# Editing a minibinder against Holdemania adenosylhomocysteine nucleosidase

The target is adenosylhomocysteine nucleosidase from Holdemania.

Target sequence: MKQKIGSIAAADDEIQPLIAQMQIEKTEEAAMLKLIEGTWQGQSITAVRCGVGKVNAALATQLLIDKQVSAVIMIGTAGALDPNLRIGDVIIIERCTYHDVDHSGVLIHYHPYMKDLWFLSDPDLVHLAERAAGQGNGEGKIRTGRGVSGDQFIDQAGRSSIIEKFNPDCVDMESAAVAHVCYVNQIPFLALRAISDTPHQSGSKAYHQNSSWAALQALTLLERMMGELGENRPE

Starting minibinder: HDDDDDNEEARQTAKELWRRFKKLFKGFNPFDDDRMNEAFALLLEYLSELLKLIFGDDDDDDDDRSARIRQLAAQIDKLFEELQ

Predicted complex (target, then binder):
């Protein structure tokens, strides 16, 4: 089974360790982004650092899809909204939505005419991630859950209304935008988001102290997923 | 092309340093050891900066970039030795 995976992350510390391990075959520039094609763990990968926020993520995702990737997997960090999550825990995003879009039905009644507010991850990718999580060393806990995305970093003050409306596990600034572009293009989507801040350690200070370590937890899960695919590769 | 050969050598150096980093911090939890947490953060910062120099779209000339790459790699090696 030969897949071409588009790997996308917002920041350097979320994706540069992947790029460092790739056998790079080609680099292209488009829209001020660097698309890096090569192999990693025996899999064909096109990697991109998209920047922060919905527009940056959406633009980069469409560029990956134009490179004819068969799936898009986002990695990165997220803020915990479930009080039981700890820094370093990884959420396998089973579904996600925006927390900052008019939910009176704009995406339902206008393009892309969704049936509900949630973008679903590809079930085969979710199952692959869950299998890979079962083989982990267990520094952080890995669970399947829900994410929300918006164009603001959500500190302590912003959490309660989001939790009341959506009951999500975590919040980020990109995942729903990546999922949205994948949805309209009918491309399998998954996001792996590691917790970099919690309700008790929120804000920029907690993010900076823990973000690089948390990002490595999400990347480690992706690495294990790629290894699972390589073990079944025909000779 | 000499530039292609230098870039490939730098990429192989980065791969080796990442292998050593992963080995040294296997099972590491930043909440259990403050000294190791400081070493982790510093090493990751240097490795991230090295990767930016190798794979970044910097407009610096190649001689300055190559010198900075060698300097960072040496700093990373020194930190690894201090932690062993």
């Amino acid at each position: 089974m030969k897949q071409k995976i588009g790997s996308i992350a917002a920041a350097d510390d979320e994706i540069q360790p992947l790029i460092a391990q790739m056998q790079i075959e080609k680099t292209e520039e488009a829209a001020m982004l660097k698309l890096i094609e090569g192999t990693w763990q025996g899999q064909s990968i096109t990697a991109v650092r998209c920047g922060v926020g919905k527009v940056n993520a959406a633009l980069a995702t469409q560029l990956l899809i134009d490179k004819q990737v068969s799936a898009v997997i986002m990695i990165g960090t997220a803020g915990a909204l479930d009080p039981n999550l700890r820094i370093g825990d990884v959420i396998i995003i089973e579904r996600c939505t925006y927390h900052d879009v008019d939910h009176s039905g704009v995406l339902i009644h206008y393009h892309p005419y969704m049936k509900d507010l949630w973008f679903l991850s590809d079930p085969d990718l979710v199952h692959l991630a869950e299998r890979a999580a079962g083989q982990g060393n267990g520094e952080g806990k890995i669970r399947t859950g829900r994410g929300v995305s918006g164009d603001q970093f959500i500190d302590q003050a912003g959490r309660s209304s989001i939790i009341e409306k959506f009951n999500p596990d975590c919040v980020d600034m990109e995942s729903a935008a990546v999922a949205h572009v994948c949805y309209v293009n009918q491309i399998p989507f998954l996001a792996l988001r590691a917790i970099s801040d919690t309700p008790h350690q929120s804000g920029s200070k907690a993010y900076h102290q823990n973000s690089s370590w948390a990002a490595l937890q999400a990347l480690t899960l992706l690495e294990r997923m790629m290894g699972e695919l390589g073990e079944n590769r025909p000779e | 092309h000499d530039d292609d050969d230098d870039n490939e050598e730098a990429r192989q150096t980065a791969k080796e340093l990442w292998r050593r980093f992963k080995k040294l911090f296997k099972g590491f939890n930043p909440f259990d050891d403050d000294r190791m947490n400081e070493a982790f953060a510093l090493l990751l910062e240097y490795l991230s900066e090295l990767l930016k120099l190798i794979f970044g779209d910097d407009d610096d000339d190649d001689d300055d970039r190559s010198a900075r790459i060698r300097q960072l790699a040496a700093q990373i090696d020194k930190l690894f030795e201090e932690l062993q």

Every structure and binding outcome here is a computed prediction, with no experimental measurement behind it.

## The binder's helices and connecting loops

The first candidate makes K15A in helix 1 and K52R in helix 2, and is predicted to leave binding about the same. One edit removes a positive charge and the other preserves one. Neither this candidate nor the start has a reliable placement on the target, so there are no contacts to compare. The starting design remains the reference, the best so far and the base for further edits.

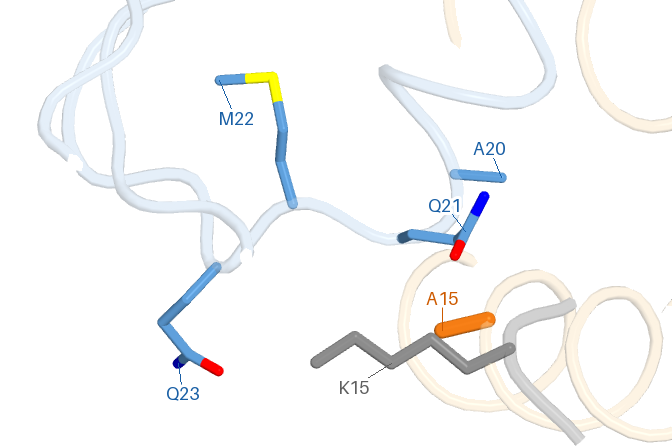
K15A near target Ala20, Gln21, Met22 and Gln23, with the old side chain gray, the new one orange and target residues blue. Dashes in these pictures mark polar contacts in a single prediction; the description keeps to bonds found in a majority of the models.

Combining F31L, in a loop, with F55K, in helix 2, is predicted to weaken binding. Two aromatic rings give way to a smaller hydrophobic group and a charged one. Lost nonpolar surface could matter, but the binder's position is still too uncertain to tell.

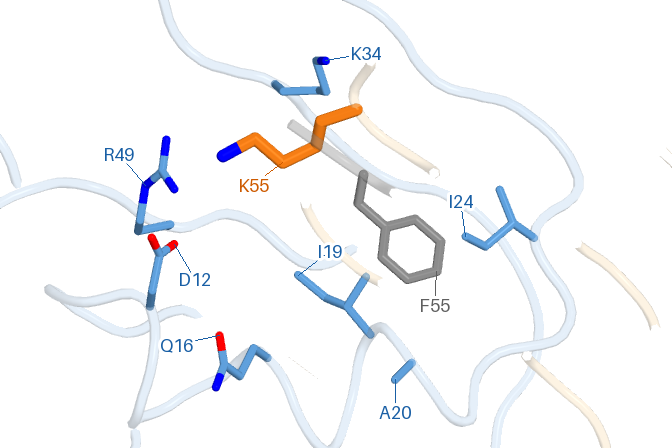
F55K with target Ile19, Ala20, Ile24 and Lys34.

The loop edit G27L, paired with F55A, is also predicted to impair binding. Leucine restricts a backbone that glycine leaves flexible, and alanine removes most of the bulk at binder position 55. No dependable contacts explain the result.

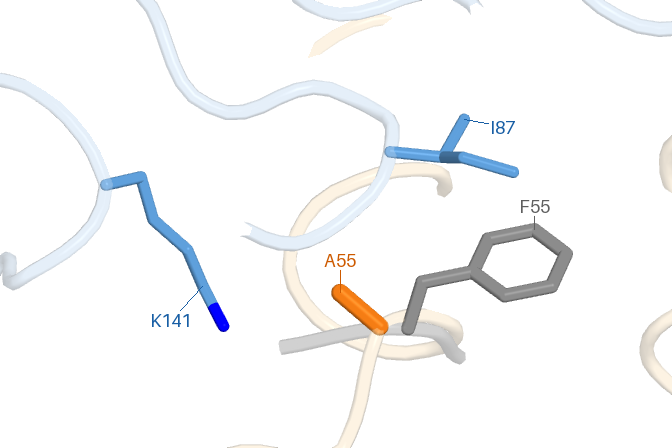
F55A with target Ile87 and Lys141, the old binder laid onto the new pose.

K15D and K22R, both in helix 1, are predicted to weaken binding. The first reverses a charge while the second keeps it. Docking remains uncertain, and the reference is still the start.

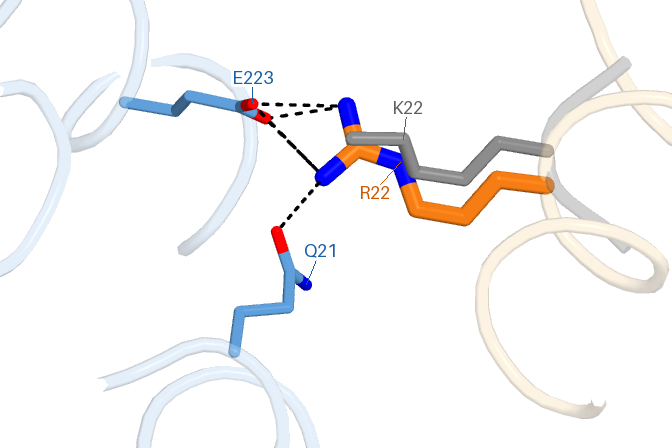
K22R with target Gln21 and Glu223.

With R11Q and K15R in helix 1, the next candidate is predicted to strengthen binding. The binder now settles into a credible position. Its Gln11 lies against target Ile24, while Arg15 rests on target Gln21 and hydrogen-bonds to the backbone of Met22. Arginine's long reach and hydrogen-bond donors plausibly suit exposed backbone carbonyls, though the two edits share the credit. Both enter the reference.

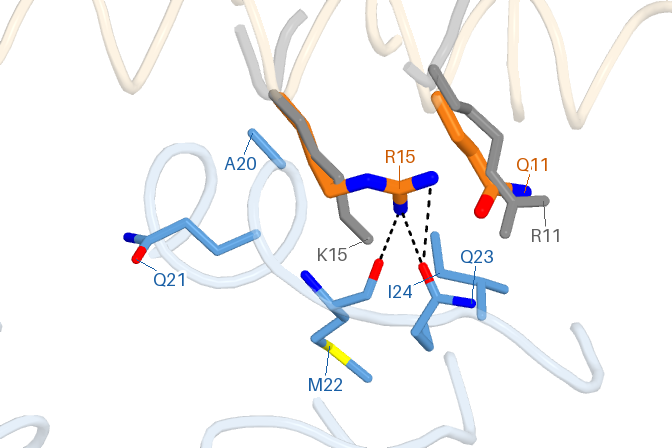
K15R and R11Q beside target residues Ala20 through Ile24.

Q11R, F31Y and L47M together are predicted to impair binding, and the placement becomes unreliable again. In the reference, binder Gln11 meets target Ile24, Phe31 sits against target Ile87, Gln201 and Asn210, and Leu47 in helix 2 covers target Pro17 and Ala20. The restored charge, added hydroxyl or more flexible methionine could each be responsible, and none is kept.

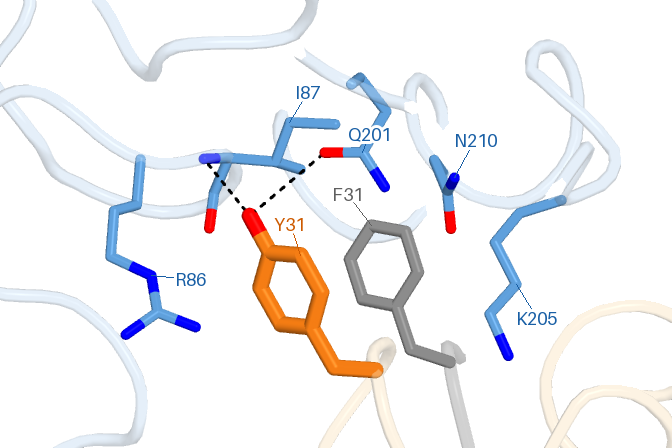
F31Y among target Ile87, Gln201 and Asn210.

## Where helices 1 and 2 meet the target

The candidate carrying K26E, L44Q and L47F is predicted to improve binding. In helix 2, binder Leu44 only grazes target Ser212, whereas Gln44 hydrogen-bonds to it, suggesting that this site suits a polar group. Phe47 keeps leucine's contacts with target Pro17 and Ala20. In the loop, Glu26 reaches target Asn137, where lysine has no stable partner.

The whole binder also shifts. Its Gln11 trades target Ile24 for hydrogen bonds to the Ala20 and Met22 backbone, and Arg15 gains one to the Gln21 backbone, while binder Phe28 loses its hold on target Trp213. The gain may owe something to this rearrangement, and all three edits are carried forward.

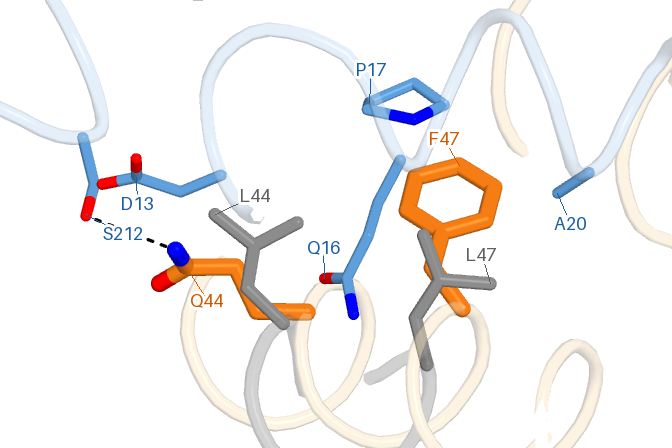
L47F and L44Q with target Asp13, Pro17, Ala20 and Ser212.

F25N in helix 1 and F55L in helix 2 are predicted to strengthen binding. Binder Phe25 leans on target Trp213, while Asn25 hydrogen-bonds to both Trp213 and Gln217. Binder Phe55 spreads across target Ile19, Ile24, Thr27, Lys34 and Ile36, but Leu55 retains only Ile36. The new polar bonds may outweigh the lost packing, or the smaller residues may seat the helices better, as binder Trp18 gains target Thr220 while losing Leu216. This candidate becomes the reference.

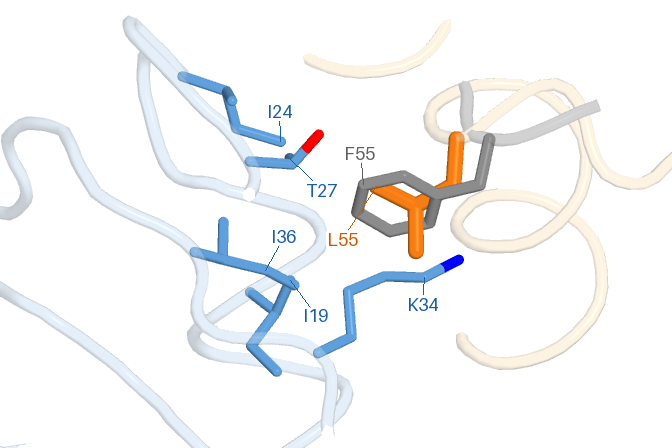
F55L with target Ile19, Ile24, Thr27, Lys34 and Ile36.

Two conservative edits, I54L in helix 2 and D57E in the following loop, are predicted to weaken binding. Binder Leu54 adds target Ile24 to the existing Ala20 contact, and Glu57 keeps aspartate's salt bridge to target Lys34. These local changes do not explain the decline. Farther away, binder Trp18 trades target Thr220 and Glu223 for Leu216, which might contribute. The reference stands.

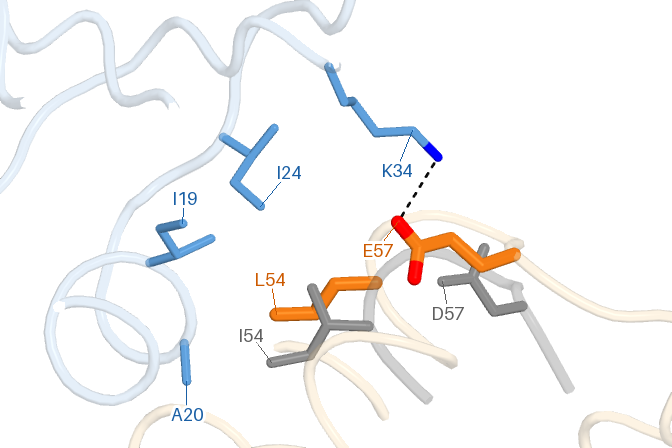
I54L and D57E with target Ala20, Ile24 and Lys34.

R15A, F47W and S48Y are predicted to impair binding severely. Binder Ala15 cannot make arginine's hydrogen bond to the target Gln21 backbone. In helix 2, Trp47 meets target Pro17, Ala20 and Leu216, where phenylalanine meets Gln16 and Pro17, and Tyr48, like serine, hardly reaches Gln16. Losing the arginine while adding bulk to helix 2 is a plausible cause, and the candidate is discarded.

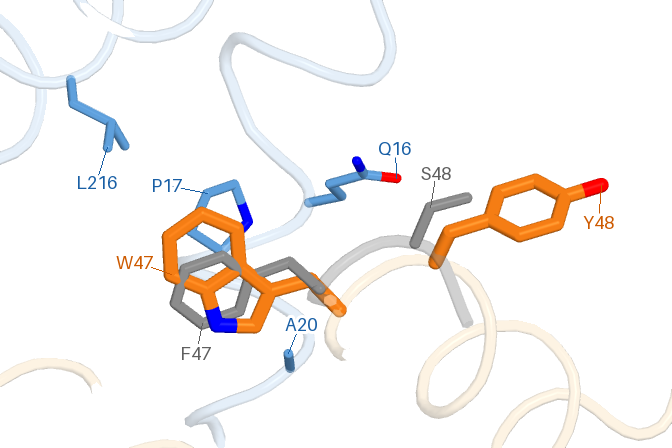
F47W and S48Y with target Gln16, Pro17, Ala20 and Leu216.

## The interface and its margins

D3V in helix 1 and I76L in helix 3 are predicted to weaken binding. Neither position holds a lasting contact with the target, before or after. Binder Trp18 again exchanges target Thr220 and Glu223 for Leu216, so the effect may be indirect, perhaps through the binder's own fold. Neither edit is adopted.

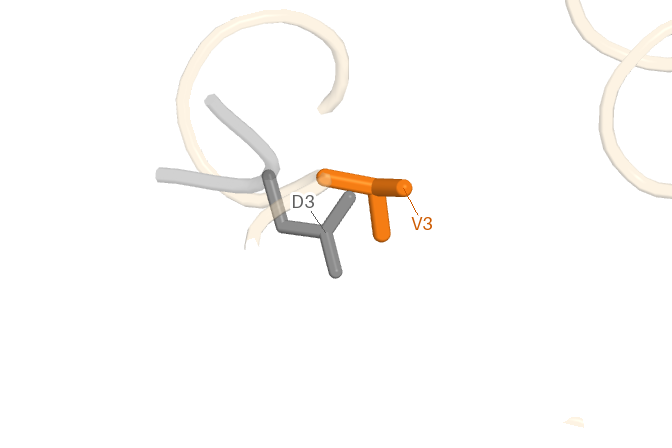
D3V, with no target residue close enough to be drawn.

A candidate combining R19Q, L51A and D57E is predicted to improve binding. Binder Glu57 now forms salt bridges with both Lys34 and Arg49 of the target, where aspartate reaches only Lys34. In helix 2, Ala51 keeps leucine's contacts with target Gln16 and Ile19 but gives up Ala20. Binder Gln19 merely brushes target Glu223, where arginine has no steady contact.

Since D57E also appears in an unsuccessful candidate, its value seems to depend on its companions. The smaller Ala51 may let helix 2 settle so that the longer acid reaches both partners. All three edits join the reference.

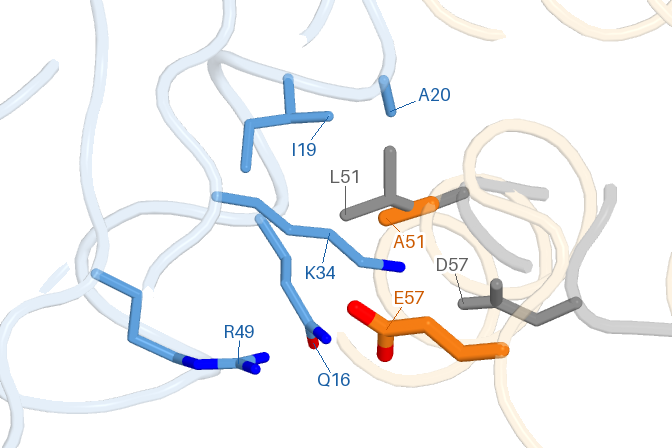
L51A and D57E with target Gln16, Ile19, Ala20, Lys34 and Arg49.

Q11M, P30L and Q44S are predicted to weaken binding sharply. Binder Met11 cannot reproduce glutamine's hydrogen bonds to the target Ala20 and Met22 backbone. Ser44 falls short of Gln44's bonds to target Asp13 and Ser212, and of its packing on Leu216. In the loop, Leu30 touches target Trp213 as proline does. Binder Arg15 and Asn25 lose hydrogen bonds too, suggesting that the glutamines help position their neighbors. The reference is unchanged.

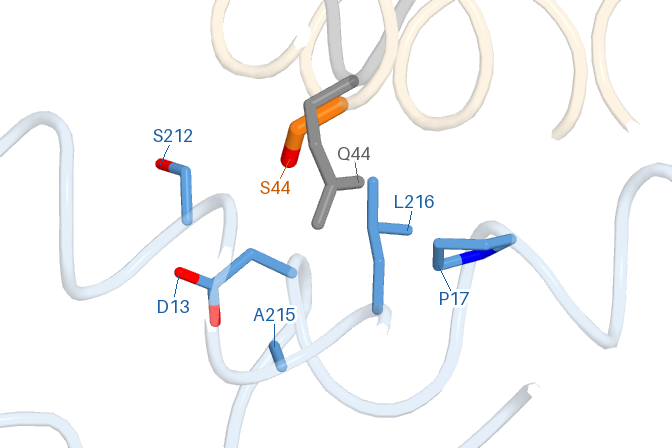
Q44S with target Asp13, Ser212 and Leu216.

Pairing D3V with F40V is predicted to make little difference to binding. Binder position 3 stays clear of the target. In helix 2, Val40 preserves phenylalanine's contact with target Trp213 and adds Ser212, so an aromatic ring seems dispensable here. Neither edit is retained.

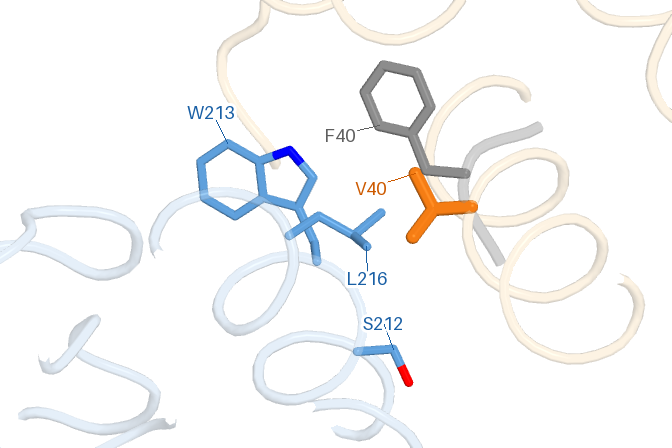
F40V with target Ser212, Trp213 and Leu216.

With D5E and I54L, binding is predicted to hold roughly steady. Binder position 5, in helix 1, has no regular target partner with either acid. Leu54 lies against target Ala20 and Ile24, which isoleucine only skims, but the closer fit brings no evident benefit. The reference stays.

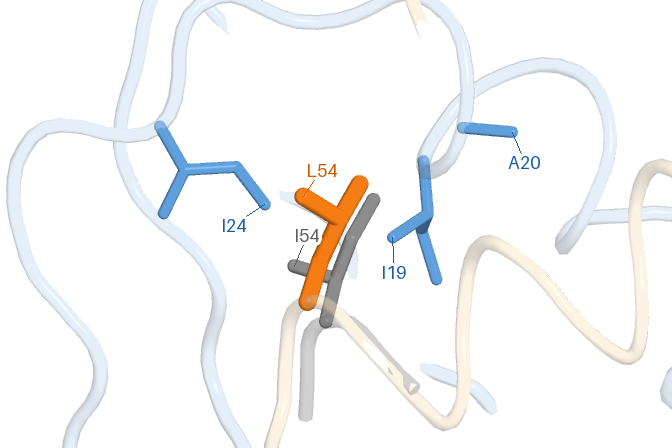
I54L with target Ile19, Ala20 and Ile24.

K22E, F28Y and L50D are predicted to impair binding greatly. Binder Lys22 forms a salt bridge with target Glu223, whereas Glu22 puts two negative charges side by side. In helix 2, Asp50 largely loses leucine's packing on target Ala20 and brings charge to a nonpolar spot. Tyr28 preserves the loop's contact with target Trp213. The two new acids are the likeliest causes, and the candidate is dropped.

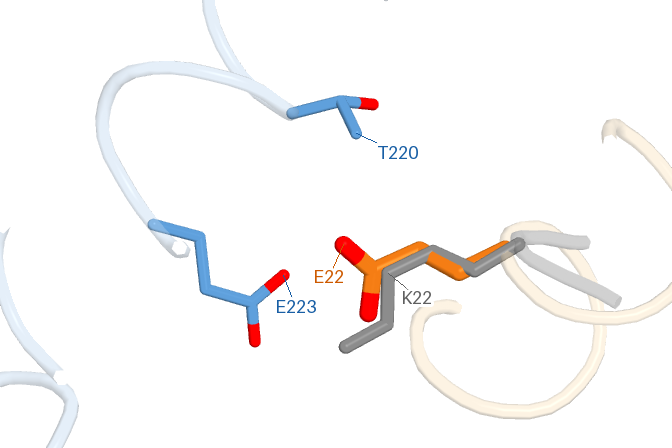
K22E beside target Thr220 and Glu223.

A10F and F40V are predicted to leave binding essentially unchanged. At binder position 10, in helix 1, neither alanine nor the larger ring finds a steady target contact. Val40 again meets target Ser212 and Trp213, consistent with a tolerant position. The reference is kept.

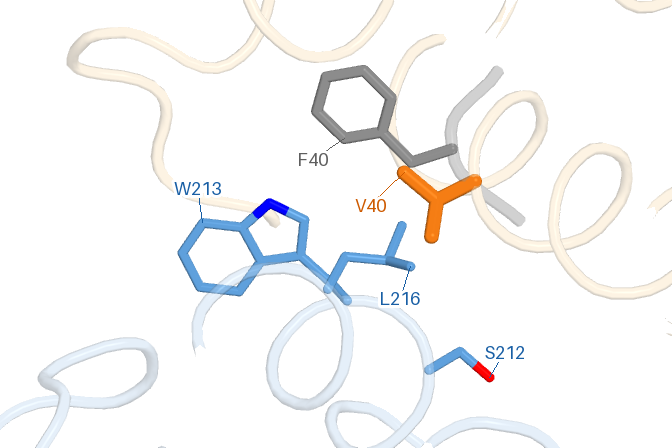
F40V next to target Ser212, Trp213 and Leu216.

## The whole interface

The best design overall is the reference established by R19Q, L51A and D57E, which also carries R11Q, K15R, F25N, K26E, L44Q, L47F and F55L. It is predicted to bind far more strongly than the start, with a confidently modelled interface.

Final sequence: HDDDDDNEEAQQTARELWQRFKKLNEGFNPFDDDRMNEAFALLQEYFSELAKLILGEDDDDDDDRSARIRQLAAQIDKLFEELQ

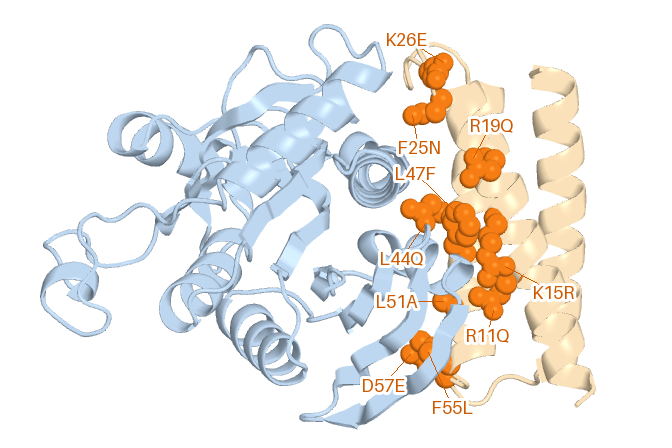
The final complex, with the target pale blue, the binder pale orange and side chains that differ from the start as orange spheres.

Most edits are tested in groups, so preferences at single positions are inferences. The predictions favor long polar side chains facing the target's exposed backbone: binder Gln11 and Arg15 at Ala20 through Met22, and Gln44 at Asp13 and Ser212. Binder Asn25 adds hydrogen bonds to target Trp213 and Gln217, and Ser48 to Gln16. Complementary charges are favored too, with binder Lys22 opposite target Glu223 and Glu57 opposite Lys34 and Arg49.

Hydrophobic groups supply the packing. Binder Trp18 and Phe21 cover the region around target Leu216, while Phe28, Pro30 and Phe40, where valine also serves, gather around Trp213. Binder Phe31 meets target Ile87 and Gln201, and Phe47 and Leu50 cover the Pro17 and Ala20 patch. Modest size appears sufficient at binder Ala51, against target Gln16 and Ile19, and at Leu55, against Ile36.

The predictions argue against acids facing target Glu223 or Ala20, extra bulk at binder positions 47 and 48 together, and replacements at binder positions 11, 15 and 44 that give up their hydrogen bonds.